# Minibinder variants against a PTS sugar transporter subunit IIB

The target is PTS sugar transporter subunit IIB from a Bacillota bacterium.

Target sequence: MYLILIQEECTLAIALIRIDDRLIHGQITTKWISHANANRIMIASDRVVNDKVRKSVVELTAPKNIKTEVVTVADAIEKLTGPLAGDSTRVFVITTGPDEVLALKEGGVKFEHFVIGNMGAMGKTDQATKVTKSVMLTDEDRADFKRLQELGVKCEIRVVPQDRPTDITRYL

Starting minibinder: NRSSSEEEYLRLKRQVREFFSQMARQAAEEGDEDDEEEVEEELRYIERVAPKLLKRLKKEFRESQ

The two are predicted to dock like this:
Amino acid sequence: MYLILIQEECTLAIALIRIDDRLIHGQITTKWISHANANRIMIASDRVVNDKVRKSVVELTAPKNIKTEVVTVADAIEKLTGPLAGDSTRVFVITTGPDEVLALKEGGVKFEHFVIGNMGAMGKTDQATKVTKSVMLTDEDRADFKRLQELGVKCEIRVVPQDRPTDITRYL
Amino acid sequence: NRSSSEEEYLRLKRQVREFFSQMARQAAEEGDEDDEEEVEEELRYIERVAPKLLKRLKKEFRESQ
């Protein structure tokens, strides 16, 4: 039990989950953070944790007035489902692909929708199909999105907040 | 031949350049008349951040000697 029997319990609430393989950049800092009313950023990705370059990009690009962390998906699940989950903070969660979003959902993180921003992945090869200007999909990506939909999650492409959302279903 | 520490530095430096080149290409492909200012903002962001990262990598390499 913490100090004041806080009715709010110092928990993390999800403001938004967004797939963005560019991590923190202009769309995030000028548009999405304020739109989501976020006061924390969490990069939830084992790929980023294990990539010195991408970690350094996050460290250099994170807004100074917003607590930002890079964590494994397992750590993100713990933080978003444990005693720190709630509405006392508003966490902007960034992943690099749908496999990481699926892992959050299967780990018990509660959300009913997320946004697909950028999936123009390096390493996507002849097996990838460009479906919008910002999104390329592999068959593995399609399987992950289909599984998320089976779990009741709405998957929408939305590069900036003023865009009309496009449901991913037609590209699966 | 180069040392393994120098090879790692050169590898990381290439990775930084590839990451920001990919970001710049994606921003340019997304741009149209209504998005030109956003594309330029992304490019200025890259120009601001990439040199800082390269400088950090060089410092770490020097300190590892």

All structures and binding outcomes described here come from computation, not experiment.

## Q15E

Binder Gln15, in the first helix, only grazes target Val53. With glutamate in its place, the variant is predicted to bind better and becomes the best design so far. Glu15 lies near the like-charged target Asp51, so its contacts do not explain the gain.

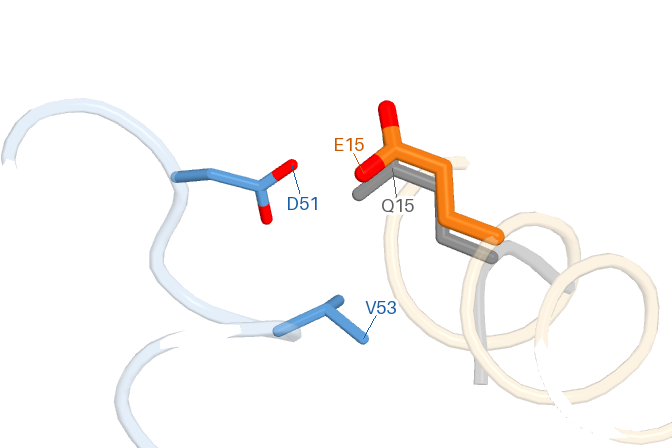
Q15E beside target Asp51 and Val53, with the old side chain gray, the new one orange and target residues blue. Throughout, dashed lines are the polar contacts of just the one model drawn; the discussion ignores those that don't recur across predictions.

## M23N/K52A

Binder Met23 rests against target Arg22, while binder Lys52, in the second helix, brushes target Leu60. Computed binding goes down, and both changes are dropped. Asn23 hydrogen-bonds to Arg22 and Ala52 still brushes Leu60. Elsewhere, binder Gln26 loses its hydrogen bond to Arg22, and salt bridges to target Lys130 and Lys133 disappear, which may outweigh the new bond.

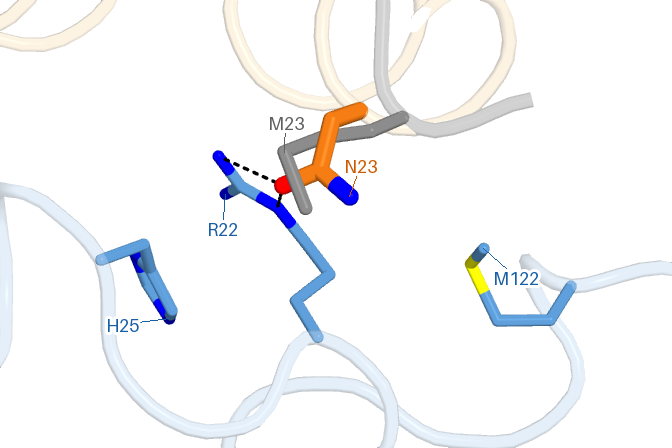
M23N with target Arg22, His25 and Met122.

## E15R/E41R/L53V

Binder Glu15 sits near target Asp51, Glu41 skims target Thr30, and Leu53 packs against target Ser56 and Leu60. The variant ranks far lower and is discarded. It has no reliable modelled placement on the target, so the loss cannot be traced to any one change.

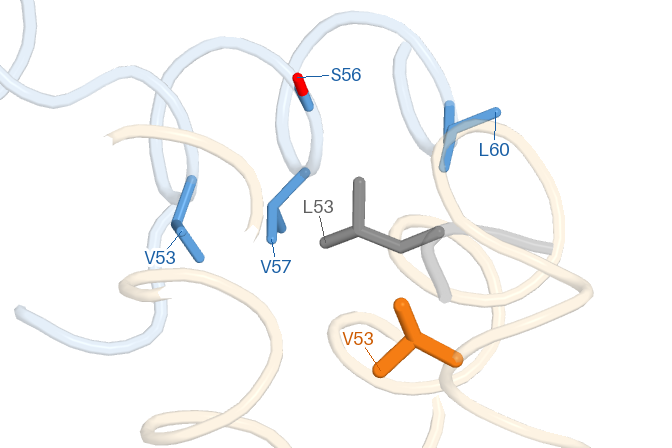
L53V, with the variant laid onto the earlier design's pose, beside target Val53, Ser56, Val57 and Leu60.

## Q22H/Q26N

Both binder glutamines face a target loop: Gln22 hydrogen-bonds to the Gly120 backbone and lies against Met122, while Gln26 touches Gly120 and hydrogen-bonds to target Arg22. This variant is expected to be a much weaker binder and is not kept. Its position on the target is uncertain, though the shorter Asn26 may fail to reach its partners.

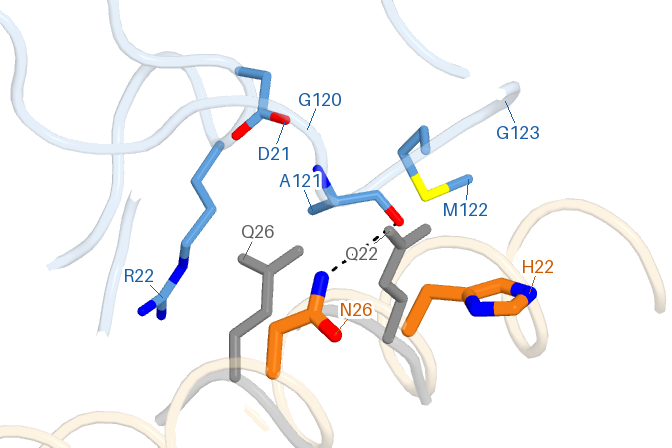
Q26N and Q22H with target Asp21, Arg22 and the Gly120 to Gly123 stretch.

## E29D/E38K

Binder Glu29 forms a salt bridge with target Lys130, and Glu38 lightly touches target Lys31 and Val160. The modelled interaction gets weaker, so neither change stays. Asp29 hardly reaches Lys130, and Lys38 only grazes target Gln27. Either the lost bridge or a new positive charge in the vicinity of Lys31 could be responsible.

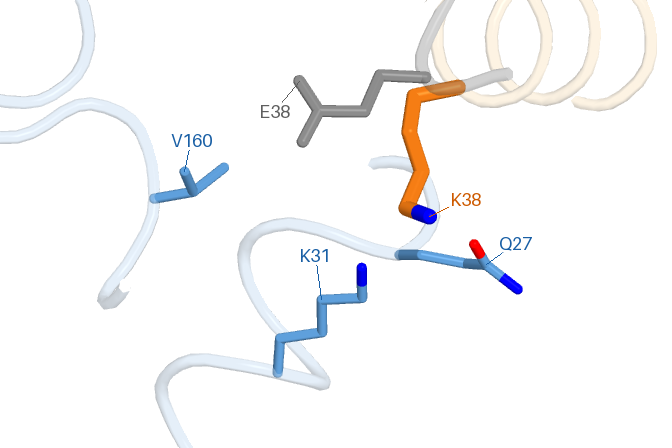
E38K with target Gln27, Lys31 and Val160.

## V16A/Q26R/L57F

Binder Val16 packs against target Val53, Gln26 contacts target Arg22 and Gly120, and Leu57 just reaches target Lys52. The variant ranks higher, and all three changes are carried forward. Ala16 still meets Val53. Arg26 forms a salt bridge with target Asp21 and lies against Ala121, despite the nearby positive charge of Arg22. Phe57 spreads across target Lys52, Val53 and Ser56. The new ion pair and broader packing plausibly outweigh contacts lost elsewhere, including the bridge to Lys130.

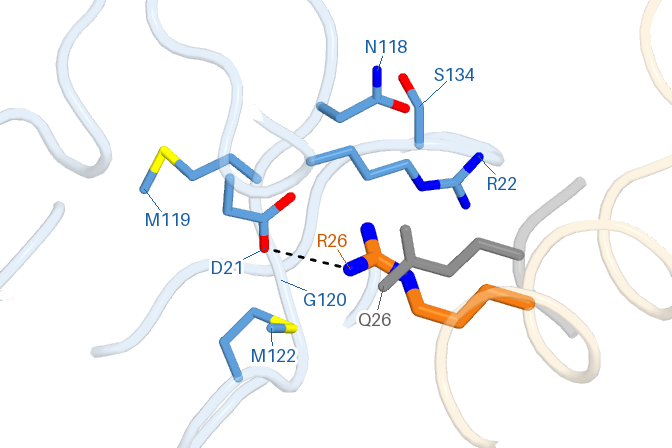
Q26R with target residues including Asp21, Arg22, Asn118 and Gly120.

## S64A

Binder Ser64, near the C terminus, makes no lasting contact with the target. Computed binding is essentially unchanged, and serine stays. Ala64 makes none either, as fits a position outside the interface.

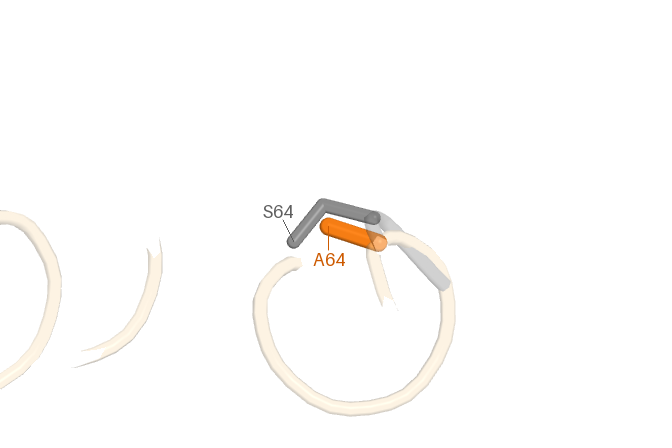
S64A, with no target residue close enough to be drawn.

## K52A/R62E

Binder Lys52 brushes target Leu60, and Arg62 has no stable target partner. The variant ranks about level with the best design so far and is not adopted. Ala52 keeps the marginal contact and Glu62 gains none, suggesting that neither side chain contributes much.

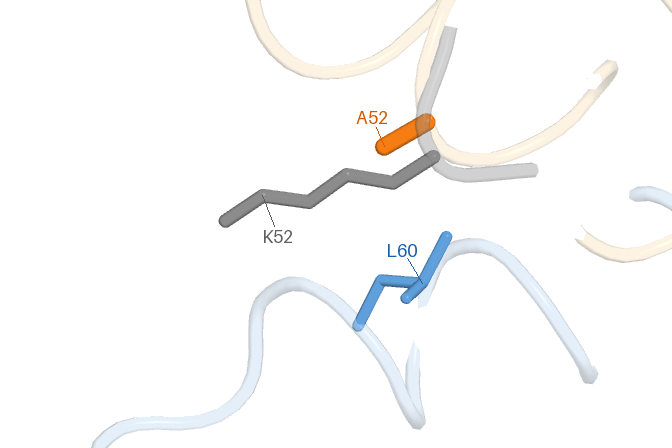
K52A with target Leu60.

## L12F/E30Q

Binder Leu12 lies against target Lys52, and Glu30 forms a salt bridge with target Arg22. The variant is predicted to bind far worse and is set aside. Phe12 moves onto target Val53 and Ser56, while binder Phe57 loses Val53, so the two rings may compete for one surface. Gln30 contacts target Lys133 instead of Arg22, and binder Asp35 loses its bridge to Lys133.

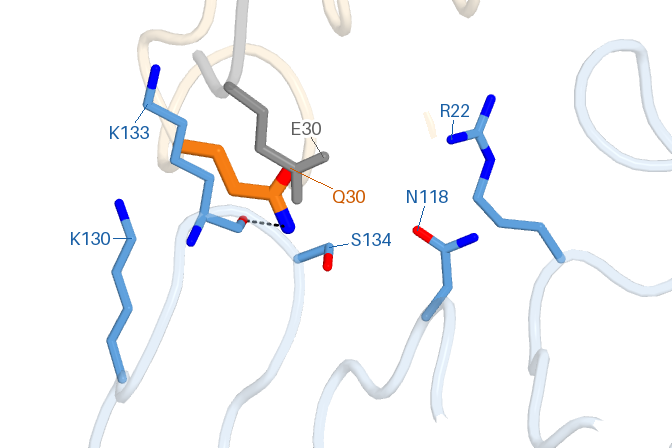
E30Q with target Arg22, Asn118, Lys130, Lys133 and Ser134.

## R26K

Binder Arg26 pairs with target Asp21 and rests on Ala121, close to target Arg22. With lysine, computed binding goes down sharply, so arginine stays. Lys26 loses the bridge and only skims target Asn118, Ala121 and Met122. Positive charge alone appears insufficient: arginine's longer reach and broad guanidinium group probably let it engage Asp21.

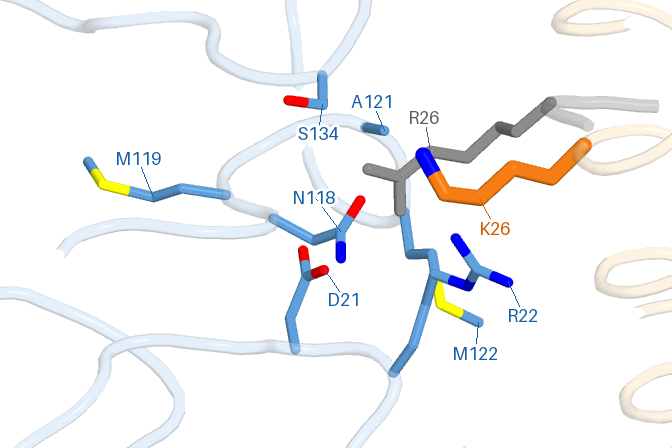
R26K with target residues including Asp21, Arg22, Asn118, Ala121 and Met122.

## Q22L/R26E/E60D

Binder Gln22 grazes target Ala121 and Met122, Arg26 bridges to target Asp21, and Glu60 bridges to target Lys52. Predicted binding holds about steady, and the changes are not retained. Leu22 packs against Met122, while the shorter Asp60 gives up its bridge. Glu26, although near the like-charged Asp21, pairs with target Arg22 and hydrogen-bonds to the Ala121 backbone. With an acid and a base side by side, this site may accept either charge, provided the side chain reaches a partner.

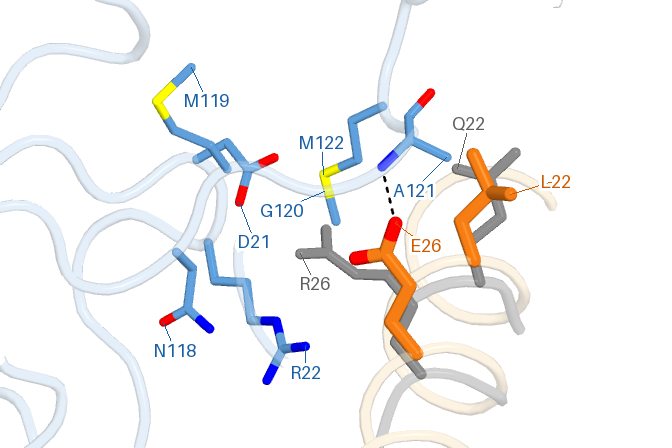
R26E and Q22L with target residues including Asp21, Arg22, Ala121 and Met122.

## E30Q/Y45M

Binder Glu30 pairs with target Arg22. Binder Tyr45 hydrogen-bonds to the backbone of target Ile24 and packs against His25 and Thr61. The modelled interaction gets stronger, making this the best design so far. Gln30 now hydrogen-bonds to Arg22, Met45 touches Thr61, and binder Val49 regains target Leu60. A slimmer residue at position 45 may let the second helix settle. E30Q also appears in the much lower-ranked L12F/E30Q, so its accompanying change seems to matter.

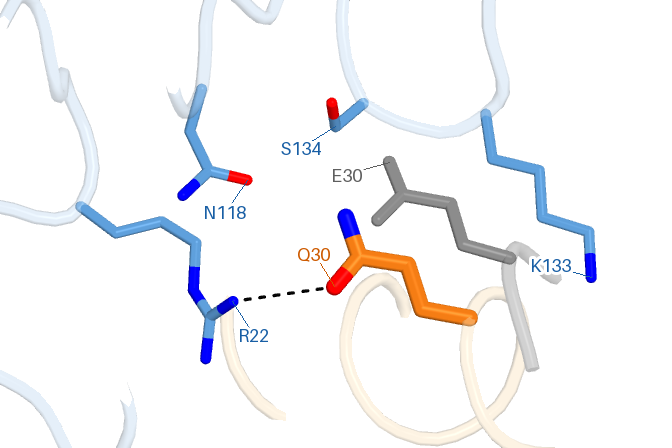
E30Q with target Arg22, Asn118, Lys133 and Ser134.

## D32E/P51E

Binder Asp32 forms a salt bridge with target Lys133, while Pro51, within the second helix, has no persistent target contact. The variant is expected to be a stronger binder, and both changes are kept. Glu32 preserves the bridge and Glu51 remains off the interface. Binder Glu42 gains a hydrogen bond to the target Gly26 backbone, while Met45 leaves Thr61. Removing proline may regularize the helix, or the longer acid may pair more easily with Lys133.

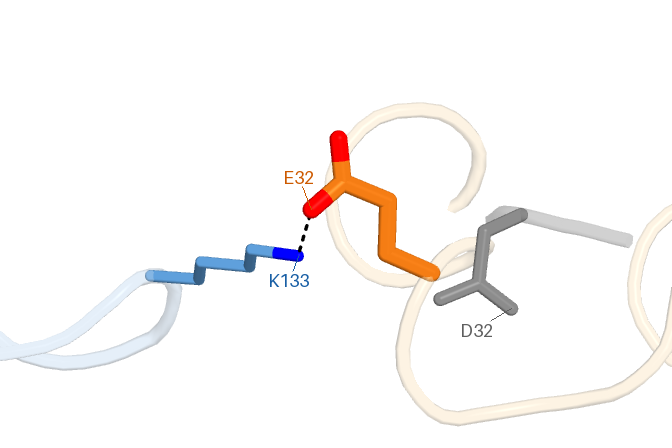
D32E with target Lys133.

## M23N

Binder Met23 lies against target Arg22. Changed alone to asparagine, it leaves the ranking about the same, and methionine is retained. Asn23 hydrogen-bonds to Arg22, but binder Gln30 loses its own bond to that residue, so one interaction may simply replace another.

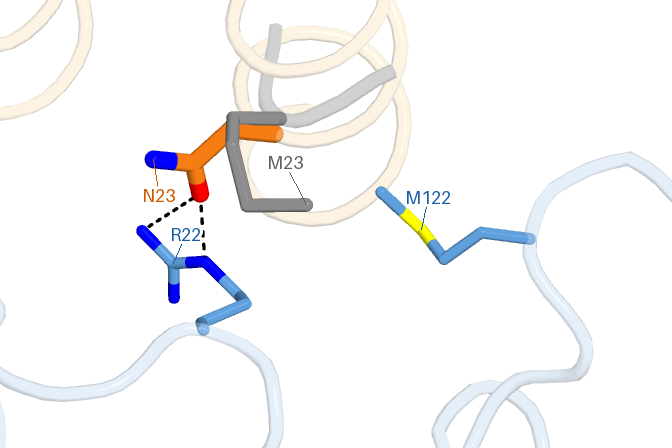
M23N with target Arg22 and Met122.

## Q22L/D34V/M45Y

Binder Gln22, loop residue Asp34 and Met45 all lack consistent target contacts at this stage. The variant ranks far lower and is dropped. Leu22 meets target Met122, Val34 finds no partner, and Tyr45 touches target His25 without its earlier backbone hydrogen bond. Binder Lys52 loses target Leu60. These contacts hardly explain so large a fall; a disturbed binder loop or the restored bulk at position 45 could contribute.

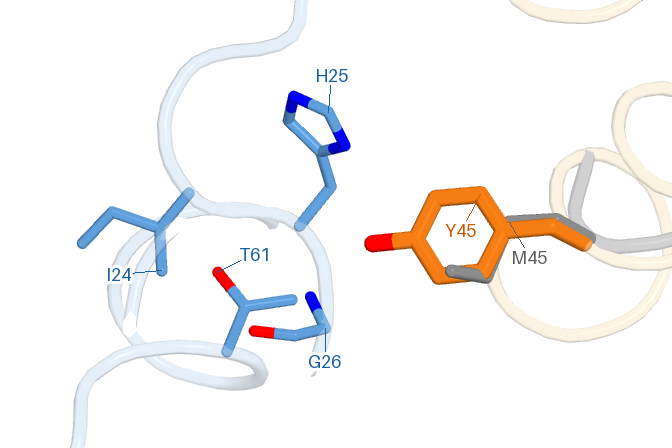
M45Y, with the old binder laid onto the new pose, beside target Ile24, His25, Gly26 and Thr61.

## F20Y/R26F

Binder Phe20 packs against target Val57, and Arg26 pairs with target Asp21. The variant is predicted to bind worse, and neither change is kept. Tyr20 still meets Val57, while Phe26 lies on target Gly120 with no ion pair. New contacts with target Met122 and Lys130 apparently fail to compensate, although the added hydroxyl beside Val57 could also carry a cost.

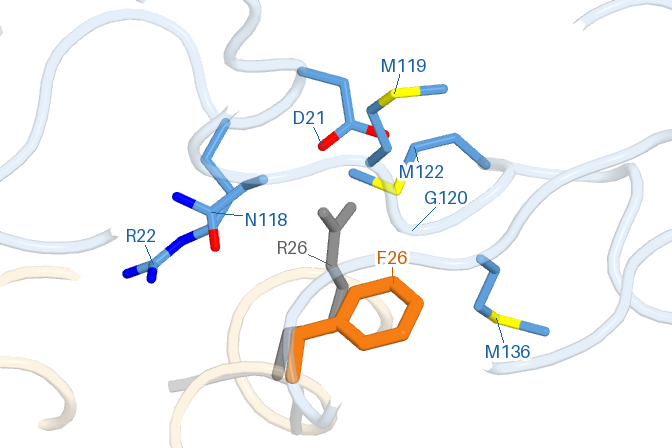
R26F with target residues including Asp21, Arg22, Gly120 and Met122.

## M23N/L53V

Binder Met23 contacts target Arg22, and Leu53 packs against target Ser56 and Leu60. The modelled interaction stays much the same, so the best design so far stands. Asn23 again replaces binder Gln30 as a hydrogen-bond partner of Arg22. Val53 keeps Ser56, but both it and binder Val49 lose Leu60. This tolerance suggests that the arginines, more than the valine, account for the fall with E15R/E41R/L53V.

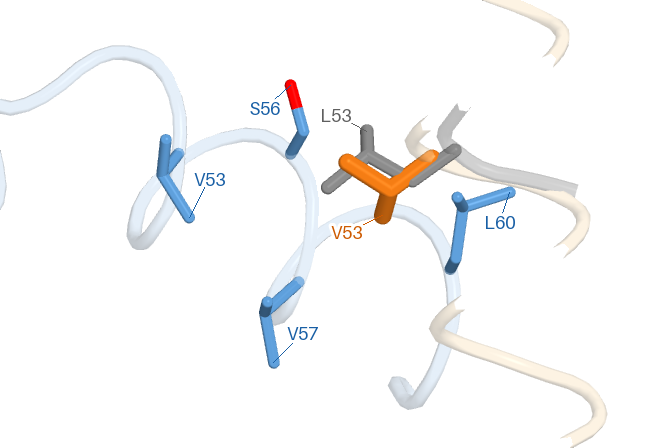
L53V with target Val53, Ser56, Val57 and Leu60.

## Final design

The best design overall carries Q15E/V16A/Q26R/E30Q/D32E/Y45M/P51E/L57F. It is predicted to bind far better than the start, with a confidently modelled interface.

Final sequence: NRSSSEEEYLRLKREAREFFSQMARRAAEQGEEDDEEEVEEELRMIERVAEKLLKRFKKEFRESQ

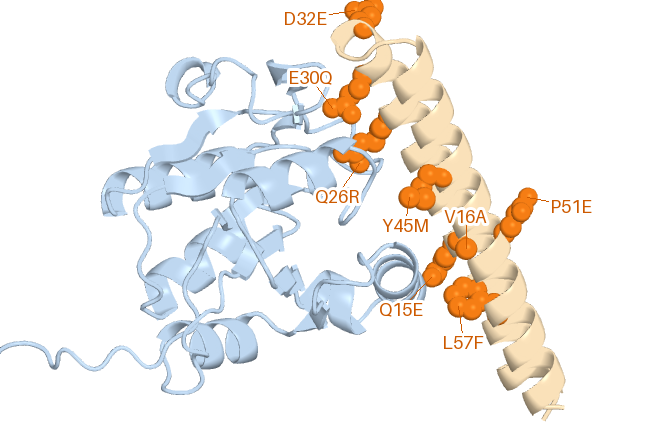
The final complex, with the target pale blue, the binder pale orange and side chains that differ from the start as orange spheres.

## What the predictions favor

On the target helix spanning Lys52 to Thr61, the predictions favor nonpolar cover from binder Leu12, Ala16, Phe19, Phe20, Val49, Leu53 and Phe57, with valine tolerated at 53. Binder Arg56 and Glu60 flank this patch, pairing with target Glu59 and Lys52.

At the target's loops, they favor polar side chains long enough to reach a partner. Binder Arg26 pairs with target Asp21, and Glu32 with Lys133. Target Arg22 is held by binder Glu42, Gln30 and Met23, with asparagine tolerated at 23. Glutamate at binder position 15 is favored for reasons the contacts leave unclear, while Met45 and Glu51 belong to favored combinations without steady contacts of their own.

The clearest thing to avoid is lysine at binder position 26. Asparagine or phenylalanine there, phenylalanine at 12, valine at 34, a return to tyrosine at 45 and positive charge at 15, 38 or 41 also warrant caution, though each was tested only alongside other changes.